Editing a nanobody against a RusA family endodeoxyribonuclease

Target, a RusA family crossover junction endodeoxyribonuclease: MTIQLTIDGDPVPAARPRVTRWGTYTPPKYKKYKDYVSLSYKNKFHDNRYFEKGRPIKISIEFFRPIQKSVSKKEYARRLKNTVRPIMKPDIDNYIKAILDGLNGLAWCDDSQIVSIESSKYYSNFPRVEIEISDLKTKADD

Starting nanobody: DVQLQASGGGSVQAGGSLRLSCVASQNIAEFDTLGWYRQVPGSQRERVALIYKGRIEYAGSVEGRFTISRDNAKNSIYLQMNNLKPEDSAVYYCRASDVFAYWGQGTQVTVSS

Predicted structure:
């Protein structure tokens, strides 16, 4: 079984929690994005958890980040055609963590169920995150 | 339980054209995402064309040569492939998704020099 979700908008990397004497805080931009990922799941799938406890899952995540306007027109065109890849911050692992944090407890019970991750980052004029979630097939699932 | 039937593959000389078709067993207007993928033996499957909520994107390697389209009345997704090159030789798969993703069985495209 494979489900698909696209999160429209600029990908936002996870940020480290800030620790104060009043407690631990998630930076507001990251918290807003995490909540938006969660809301995007709920809008498409409602309260359905497609991957029950004890099911091993694979997640595939493709990030489409916006193209900086400060680059030359030639470089902008190269990026738009997907002939080059983003090789700057944010790091892909921080992008991945933001998605996993937003889906944890909604699409699956716990991140420990994730046994495989595939991910890539790209440029696009249509910034978004494309997500596919699969369980490992058994003969009973055919 | 959605079935996708891909067809239209074949052999063609470089510079030629082919049109792939993919017929769905249910209304394709219900899918928010439609695409065509290709795979060469020993390599990972790659997406060549996408329709997502009315937006169209192509892989850089096929942009300007391939056109994805849909015909809701015929429950069909098409890939018009022009100016074909030997590196376009692959098995082509259609895909449709909303909540779940469904794949066609594939159709072979072979482009000779």
């Amino acid at each position: 079984m494979t489900i698909q979700l696209t999160i429209d908008g600029d990908p936002v990397p996870a940020a480290r929690p800030r620790v104060t004497r009043w407690g631990t805080y998630t930076p507001p931009k990251y918290k807003k994005y995490k909540d938006y990922v969660s809301l995007s799941y709920k809008n498409k799938f409602h309260d359905n958890r497609y991957f029950e406890k004890g099911r091993p899952i694979k997640i595939s995540i493709e990030f489409f980040r916006p193209i900086q306007k400060s680059v030359s027109k030639k470089e902008y065109a190269r990026r738009l055609k997907n002939t080059v890849r983003p090789i700057m911050k944010p790091d892909i692992d921080n992008y991945i963590k933001a998605i996993l944090d937003g889906l944890n407890g909604l699409a699956w019970c716990d991140d420990s169920q994730i046994v495989s991750i595939e991910s890539s980052k790209y440029y696009s004029n249509f910034p978004r995150v494309e997500i596919e979630i699969s369980d490992l097939k058994t003969k009973a699932d055919d | 339980d959605v079935q996708l039937q891909a067809s239209g593959g074949g052999s063609v000389q470089a510079g030629g054209s082919l049109r792939l078709s993919c017929v769905a067993s249910q209304n394709i207007a219900e899918f928010d995402t439609l695409g065509w993928y290709r795979q060469v033996p020993g390599s990972q499957r790659e997406r060549v064309a996408l329709i997502y909520k009315g937006r169209i994107e192509y892989a850089g390697s096929v942009e300007g040569r391939f056109t994805i389209s849909r015909d809701n009345a015929k429950n069909s997704i098409y890939l018009q492939m022009n100016n074909l090159k030997p590196e376009d030789s692959a098995v082509y798969y259609c895909r449709a998704s909303d909540v779940f993703a469904y794949w066609g069985q594939g159709t072979q495209v072979t482009v000779s020099s």

The site on the target spans an N-terminal strand (T2, I3, Q4, T6, D8), a charged patch on other strands (R128, E130, E132), helix residues K44 and F45, and loop residues M1, Y50, S124 and F126. The nanobody meets it mainly through CDR2 and CDR3. Numbering runs sequentially along each chain and follows no antibody scheme.

Every structure and outcome here is computed, and none has been tested by experiment. Each round edits the incumbent, the best design so far, and is compared with it.

1. Is binding impaired by D98Y? In CDR3, the nanobody's D98 forms a salt bridge and a backbone hydrogen bond with the target's K44. The prediction is that binding is enhanced, and the variant becomes the incumbent. Y98 keeps the backbone bond, adds another to the target's Q4 and lies against K44. A ring resting on the lysine's long carbon chain may be worth more than the charge pair, especially as the nanobody's D32 in CDR1 already offers K44 a counter-charge.

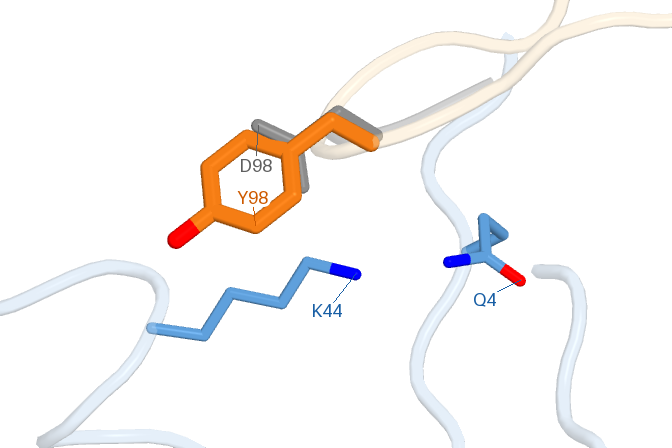
D98Y beside the target's Q4 and K44, with the old side chain gray, the new one orange and target residues blue. Only one of the repeated predictions is pictured each time, with dashes for its possible hydrogen bonds; some don't hold up in repeat predictions, and the text doesn't count them.

2. Does E57Y undermine what the incumbent does well? E57 in CDR2 forms a hydrogen bond with the target's S124 and a salt bridge with its R128. Yes, it undermines predicted binding severely, and E57 stays. The variant finds no reliable placement on the target, so its contacts cannot be read. Lost charge and added bulk are both plausible causes.

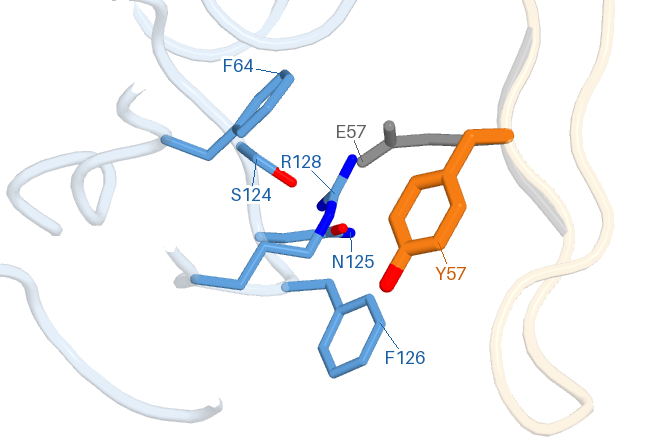
E57Y, laid onto the earlier design's pose, near the target's S124, F126 and R128.

3. What does E57D do to the strength of the complex? It shortens by one carbon the same acid that reaches the target's S124 and R128. The modelled complex is much weaker, and the edit is dropped. D57 still pairs with R128 but misses S124. Charge alone is evidently not enough, and glutamate's length may allow a better geometry.

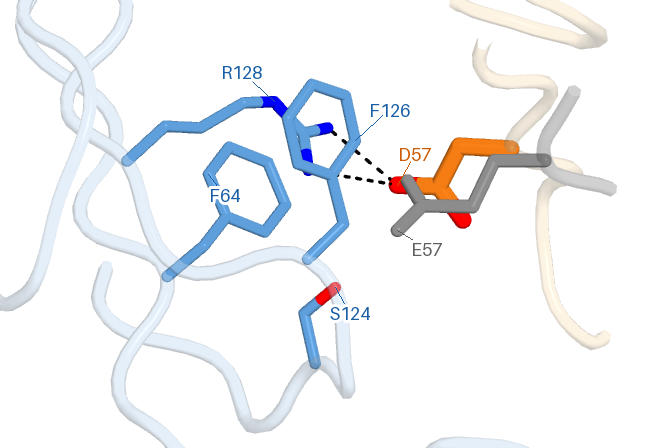
E57D with the target's F64, S124, F126 and R128.

4. Does binding suffer with V99Q? V99 in CDR3 bonds backbone to backbone with the target's Q4 and rests against its F45. No, predicted binding improves, and this is the new incumbent. Q99 keeps both contacts and adds a hydrogen bond to the backbone of the target's K44. Glutamine seems long enough to cover F45 while delivering a polar tip to the helix.

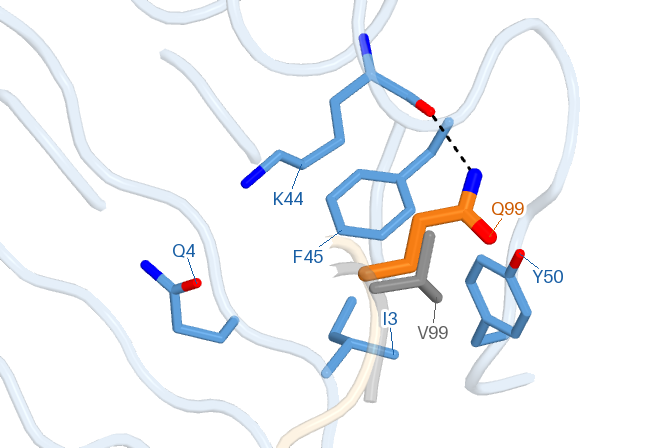
V99Q among the target's Q4, K44, F45 and Y50.

5. Is the incumbent undermined by Q99T? The edit replaces the glutamine that links the target's Q4, K44 and F45. Yes, binding is expected to fall sharply, so Q99 stays. T99 holds the backbone bond to Q4 and touches F45 and Y50, but the bond to K44 is gone. Threonine is probably too short to make it.

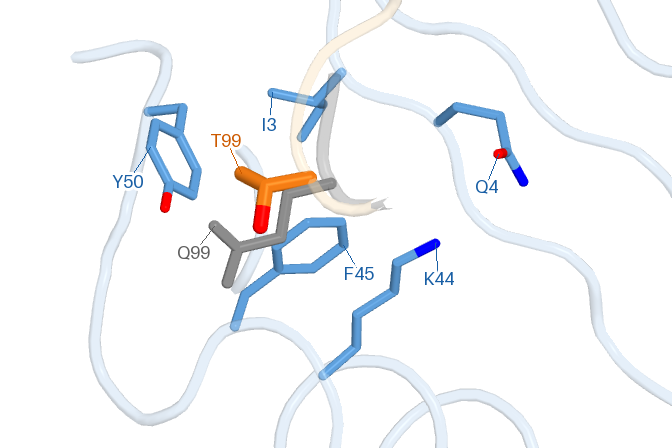
Q99T among the target's Q4, K44, F45 and Y50.

6. How does R55Y+A101V change the strength of the complex? R55 in CDR2 leans on the target's F126, while A101 in CDR3 only grazes its T2. The pair strengthens the predicted complex, and both edits are carried forward. Y55 stays against F126 and hydrogen-bonds to the target's S124, which the nanobody's E57 releases. V101 bonds backbone to backbone with T2 and presses on T2 and Q4. Tyrosine suits an aromatic neighbour and valine suits a strand, but the gain cannot be assigned to either alone.

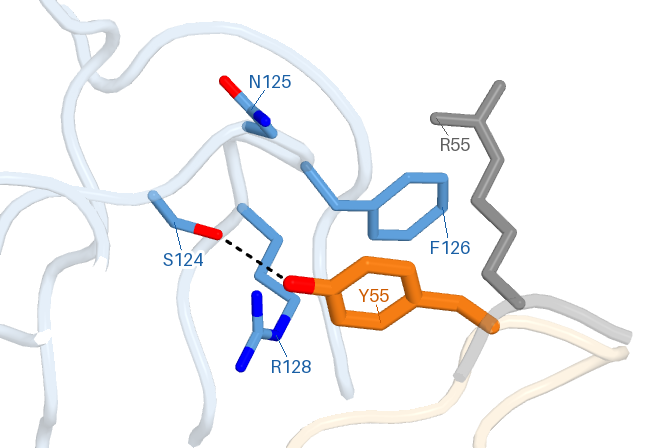
R55Y beside the target's S124, N125, F126 and R128.

7. Is binding impaired by Y98E+V101T? Y98 covers the target's K44, and V101 lies along its T2 and Q4. Yes, it is heavily impaired in the prediction, and neither edit is kept. E98 retains the backbone bond to K44 without packing on it or forming a salt bridge. T101 keeps its T2 contacts and gains a hydrogen bond to the target's E132, but leaves Q4. Lost nonpolar contact at either position could be responsible.

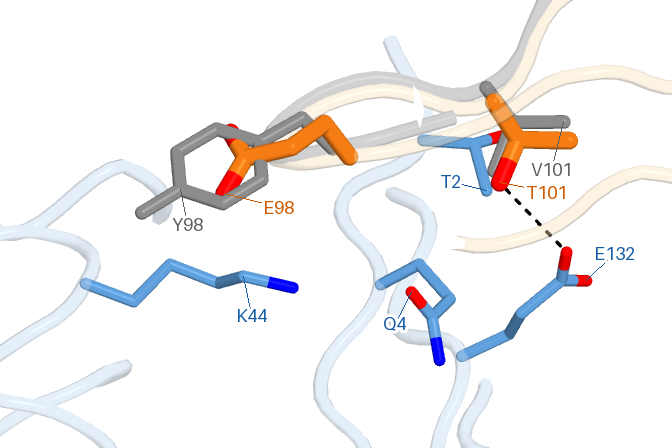
Y98E+V101T with the target's T2, Q4, K44 and E132.

8. Does R95S undercut the incumbent? R95 in CDR3 makes a salt bridge with the target's E132. Yes, computed binding is far poorer, and R95 remains. S95 has no lasting contact with the target, and the nanobody's S97 also loses its hydrogen bond to the target's Q4. The arginine likely both pairs with the acid and steadies the nearby loop.

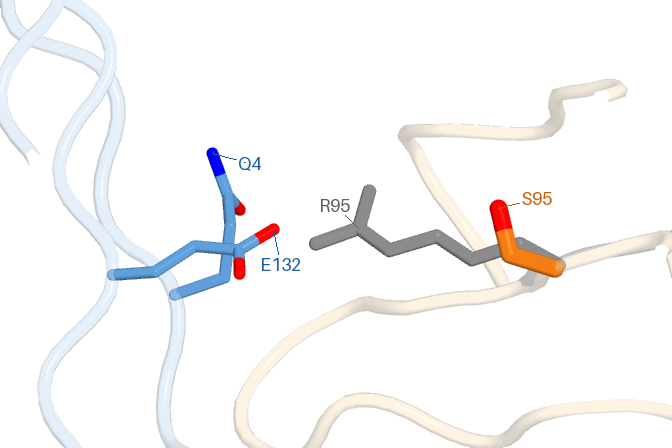
R95S near the target's Q4 and E132.

9. What does E57L do to the complex? E57 now pairs with the target's R128 but also sits near the like charge of its E130. The edit greatly weakens the modelled complex and is discarded. L57 settles against the target's F126, and the nanobody's Y55 loses its bond to S124. Framework residue R47 gains a salt bridge with the target's E62. Neither that gain nor relief from E130 appears to replace the pairing with R128.

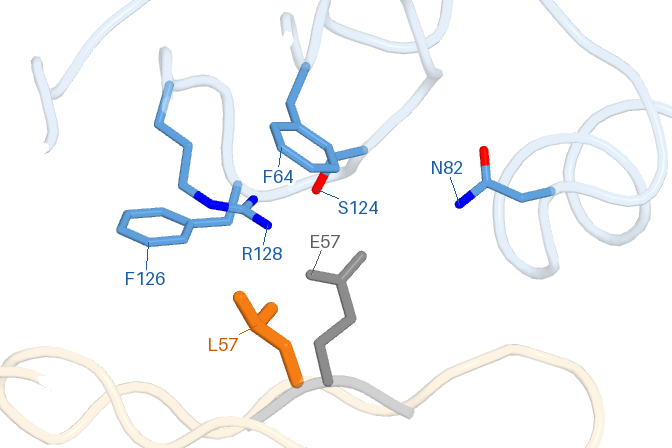
E57L near the target's S124, F126 and R128.

10. Does S97N+Y98I impair binding? In CDR3, S97 hydrogen-bonds to the target's Q4 and Y98 lies on its K44. Yes, predicted binding is weaker, and the incumbent stands. N97 preserves the hydrogen bond and adds packing on Q4, while I98 keeps only the backbone bond to K44. Losing the ring is a plausible cause, though the asparagine may share the blame.

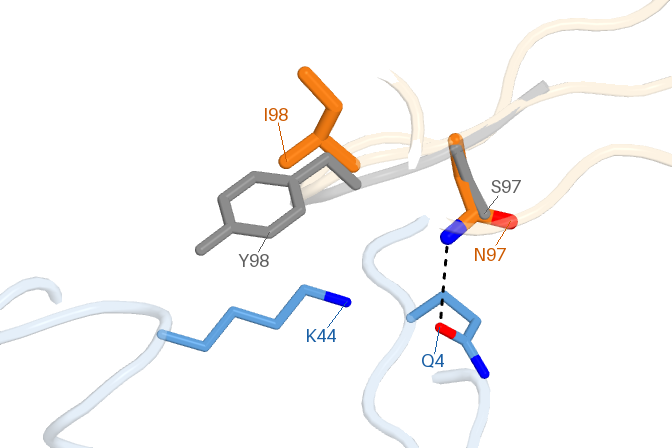
S97N+Y98I beside the target's Q4 and K44.

11. Does R95Y+F100G undermine the incumbent's hold on the target? R95 pairs with the target's E132, and F100 in CDR3 nestles among its M1, I3 and Y50. Yes, the predicted hold is far weaker, and both edits are dropped. No dependable pose emerges. The pair removes a charge that mattered in round 8 and a large hydrophobic side chain, and either loss might suffice.

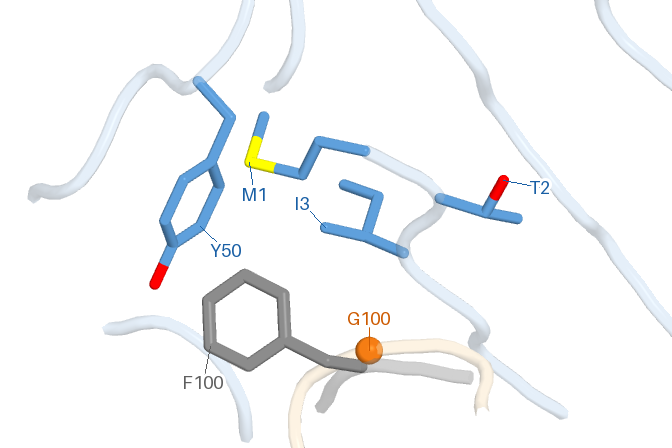
F100G, laid onto the earlier design's pose, near the target's M1, I3 and Y50.

12. What happens to the strength of the complex with Y98N+F100Y? The old rings contact the target's K44 and its M1, I3 and Y50, respectively. Computed strength drops steeply, so both rings stay as they were. N98 no longer packs on K44, although the nanobody's Q99 now does. Y100 keeps all three neighbours and adds a hydrogen bond to Y50. The cost may lie in losing Y98, or in putting a hydroxyl into a largely nonpolar patch.

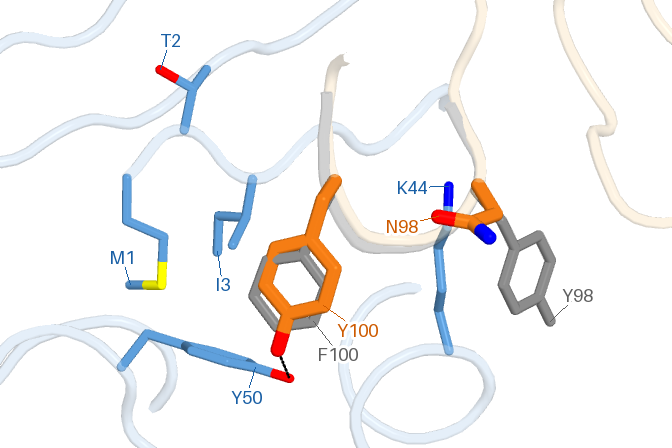
Y98N+F100Y with the target's M1, I3, K44 and Y50.

13. Is binding impaired by Y52F+Y55P? In CDR2, Y52 touches the target's T6, D8 and F126 and hydrogen-bonds to D8, while Y55 engages S124 and F126. Yes, the expected impairment is large, and the pair is not kept. F52 touches T6 and R128 but leaves D8 and F126, and P55 retains only F126. The nanobody's E57 regains S124, yet both tyrosine hydrogen bonds are gone, and proline may also distort the loop.

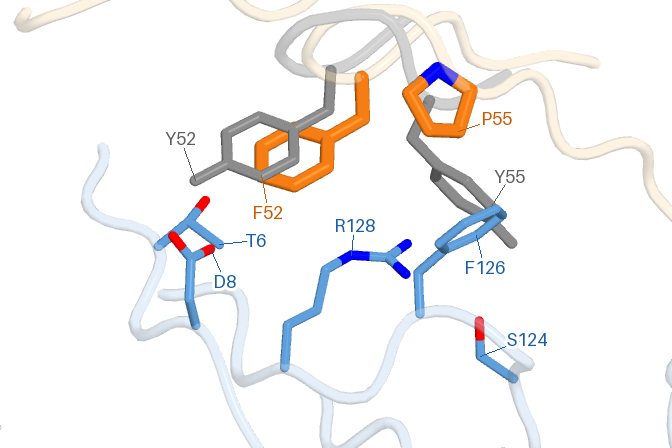
Y52F+Y55P among the target's T6, D8, S124, F126 and R128.

14. Does Q99P undermine what the incumbent achieves? Q99 bonds to the backbones of the target's Q4 and K44 and rests on its F45. Yes, predicted binding declines, and Q99 is retained. P99 keeps only the F45 contact, and the nanobody's S97 and Y98 lose their bonds to Q4 and K44. Proline has no backbone NH to donate, which probably disrupts pairing with the strand. The contacts do not explain why this costs less than threonine did.

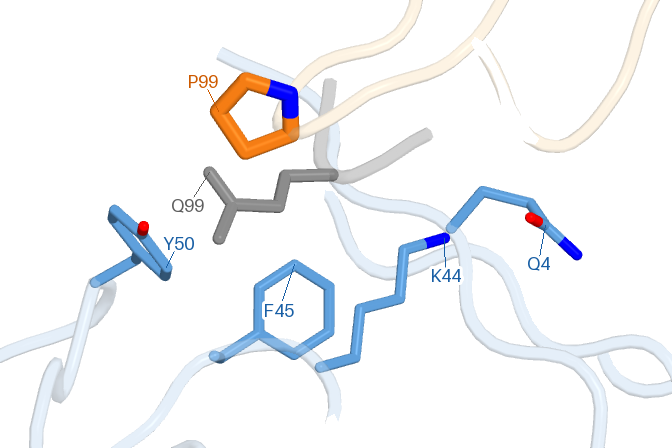
Q99P among the target's Q4, K44, F45 and Y50.

15. What does Y52T do to the strength of the complex? Y52 spans the target's T6, D8 and F126, with a hydrogen bond to D8. It weakens the predicted complex greatly, and Y52 stays. T52 reaches only F126. Nearby contacts reshuffle, with the nanobody's Y55 yielding S124 to E57 and its R47 picking up the target's E62. This lone edit suggests that the tyrosine's reach across to T6 and D8 matters.

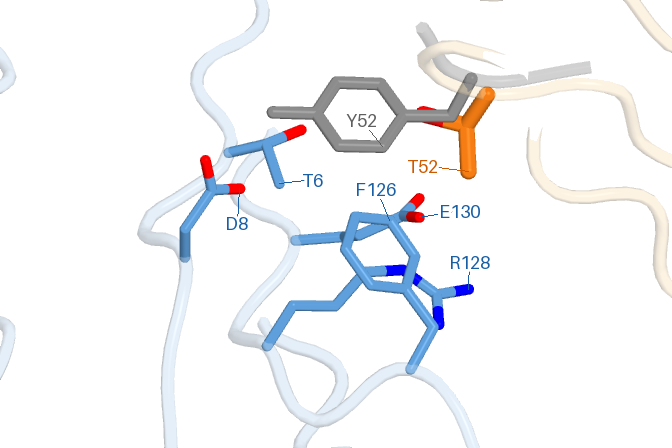
Y52T near the target's T6, D8 and F126.

16. Does binding suffer with Y98N+Q99Y? Y98 lies against the target's K44, while Q99 bonds to that residue's backbone and contacts Q4 and F45. Yes, modelled binding is much worse, and the incumbent is unchanged. N98 keeps just its backbone bond. Y99 still pairs with Q4 and packs on K44 and F45, but lacks glutamine's bond to K44. The nanobody also loses D32's salt bridge to K44 and S97's bond to Q4, so moving the ring along by one position seems to unsettle the neighbourhood.

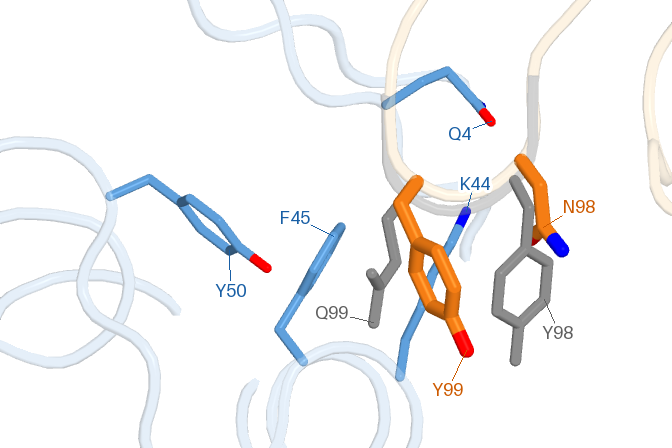
Y98N+Q99Y with the target's Q4, K44, F45 and Y50.

17. Is the incumbent undermined by S97F? The small S97 side chain sits by the target's Q4, with which the residue shares a hydrogen bond. Yes, predicted binding falls a long way, and the edit is dropped. F97 presses against Q4 without the bond. The position probably suits a small polar group better than a bulky ring.

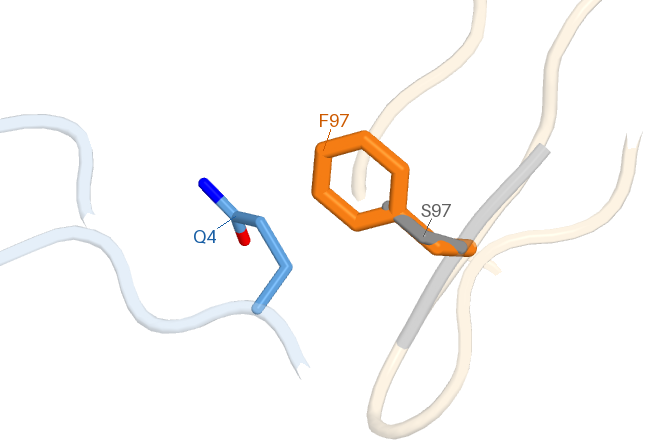
S97F beside the target's Q4.

The best design overall comes from round 6. It carries R55Y+D98Y+V99Q+A101V, has a confidently modelled interface and is predicted to bind far better than the start.

Final nanobody: DVQLQASGGGSVQAGGSLRLSCVASQNIAEFDTLGWYRQVPGSQRERVALIYKGYIEYAGSVEGRFTISRDNAKNSIYLQMNNLKPEDSAVYYCRASYQFVYWGQGTQVTVSS

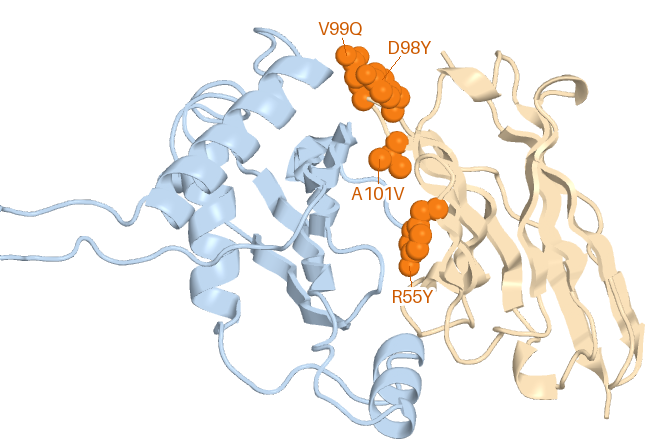
The whole final complex, with the target pale blue, the nanobody pale orange and the side chains that differ from the start as orange spheres.

For this target, the predictions favor a CDR3 that pairs its backbone with the target's N-terminal strand, through nanobody positions 99 and 101. They favor tyrosine at 98 against the target's K44, glutamine at 99 to reach that residue's backbone, and a small polar serine at 97 for Q4. Phenylalanine at 100 fills the patch formed by the target's M1, I3 and Y50, and valine at 101 covers T2 and Q4, though neither position was edited alone.

In CDR2, the predictions favor tyrosine at 52 across the target's T6, D8 and F126, and tyrosine at 55 for S124 and F126, the latter supported only by paired edits. Among the charges, they favor a full-length glutamate at 57 for the target's R128 and arginine at 95 for its E132. The nanobody's D32, R47 and K53 pair with the target's K44, E130 and D8 in the final model, but were never varied.

The predictions argue against shortening or neutralizing the acid at 57, shrinking 52 or 95, placing a ring at 97, and putting threonine or proline at 99. Every design that gave up Y98 also fared worse, though always with a second edit present. A new hydrogen bond or salt bridge is no guarantee of progress, since several variants gain one and are still predicted to bind far more weakly.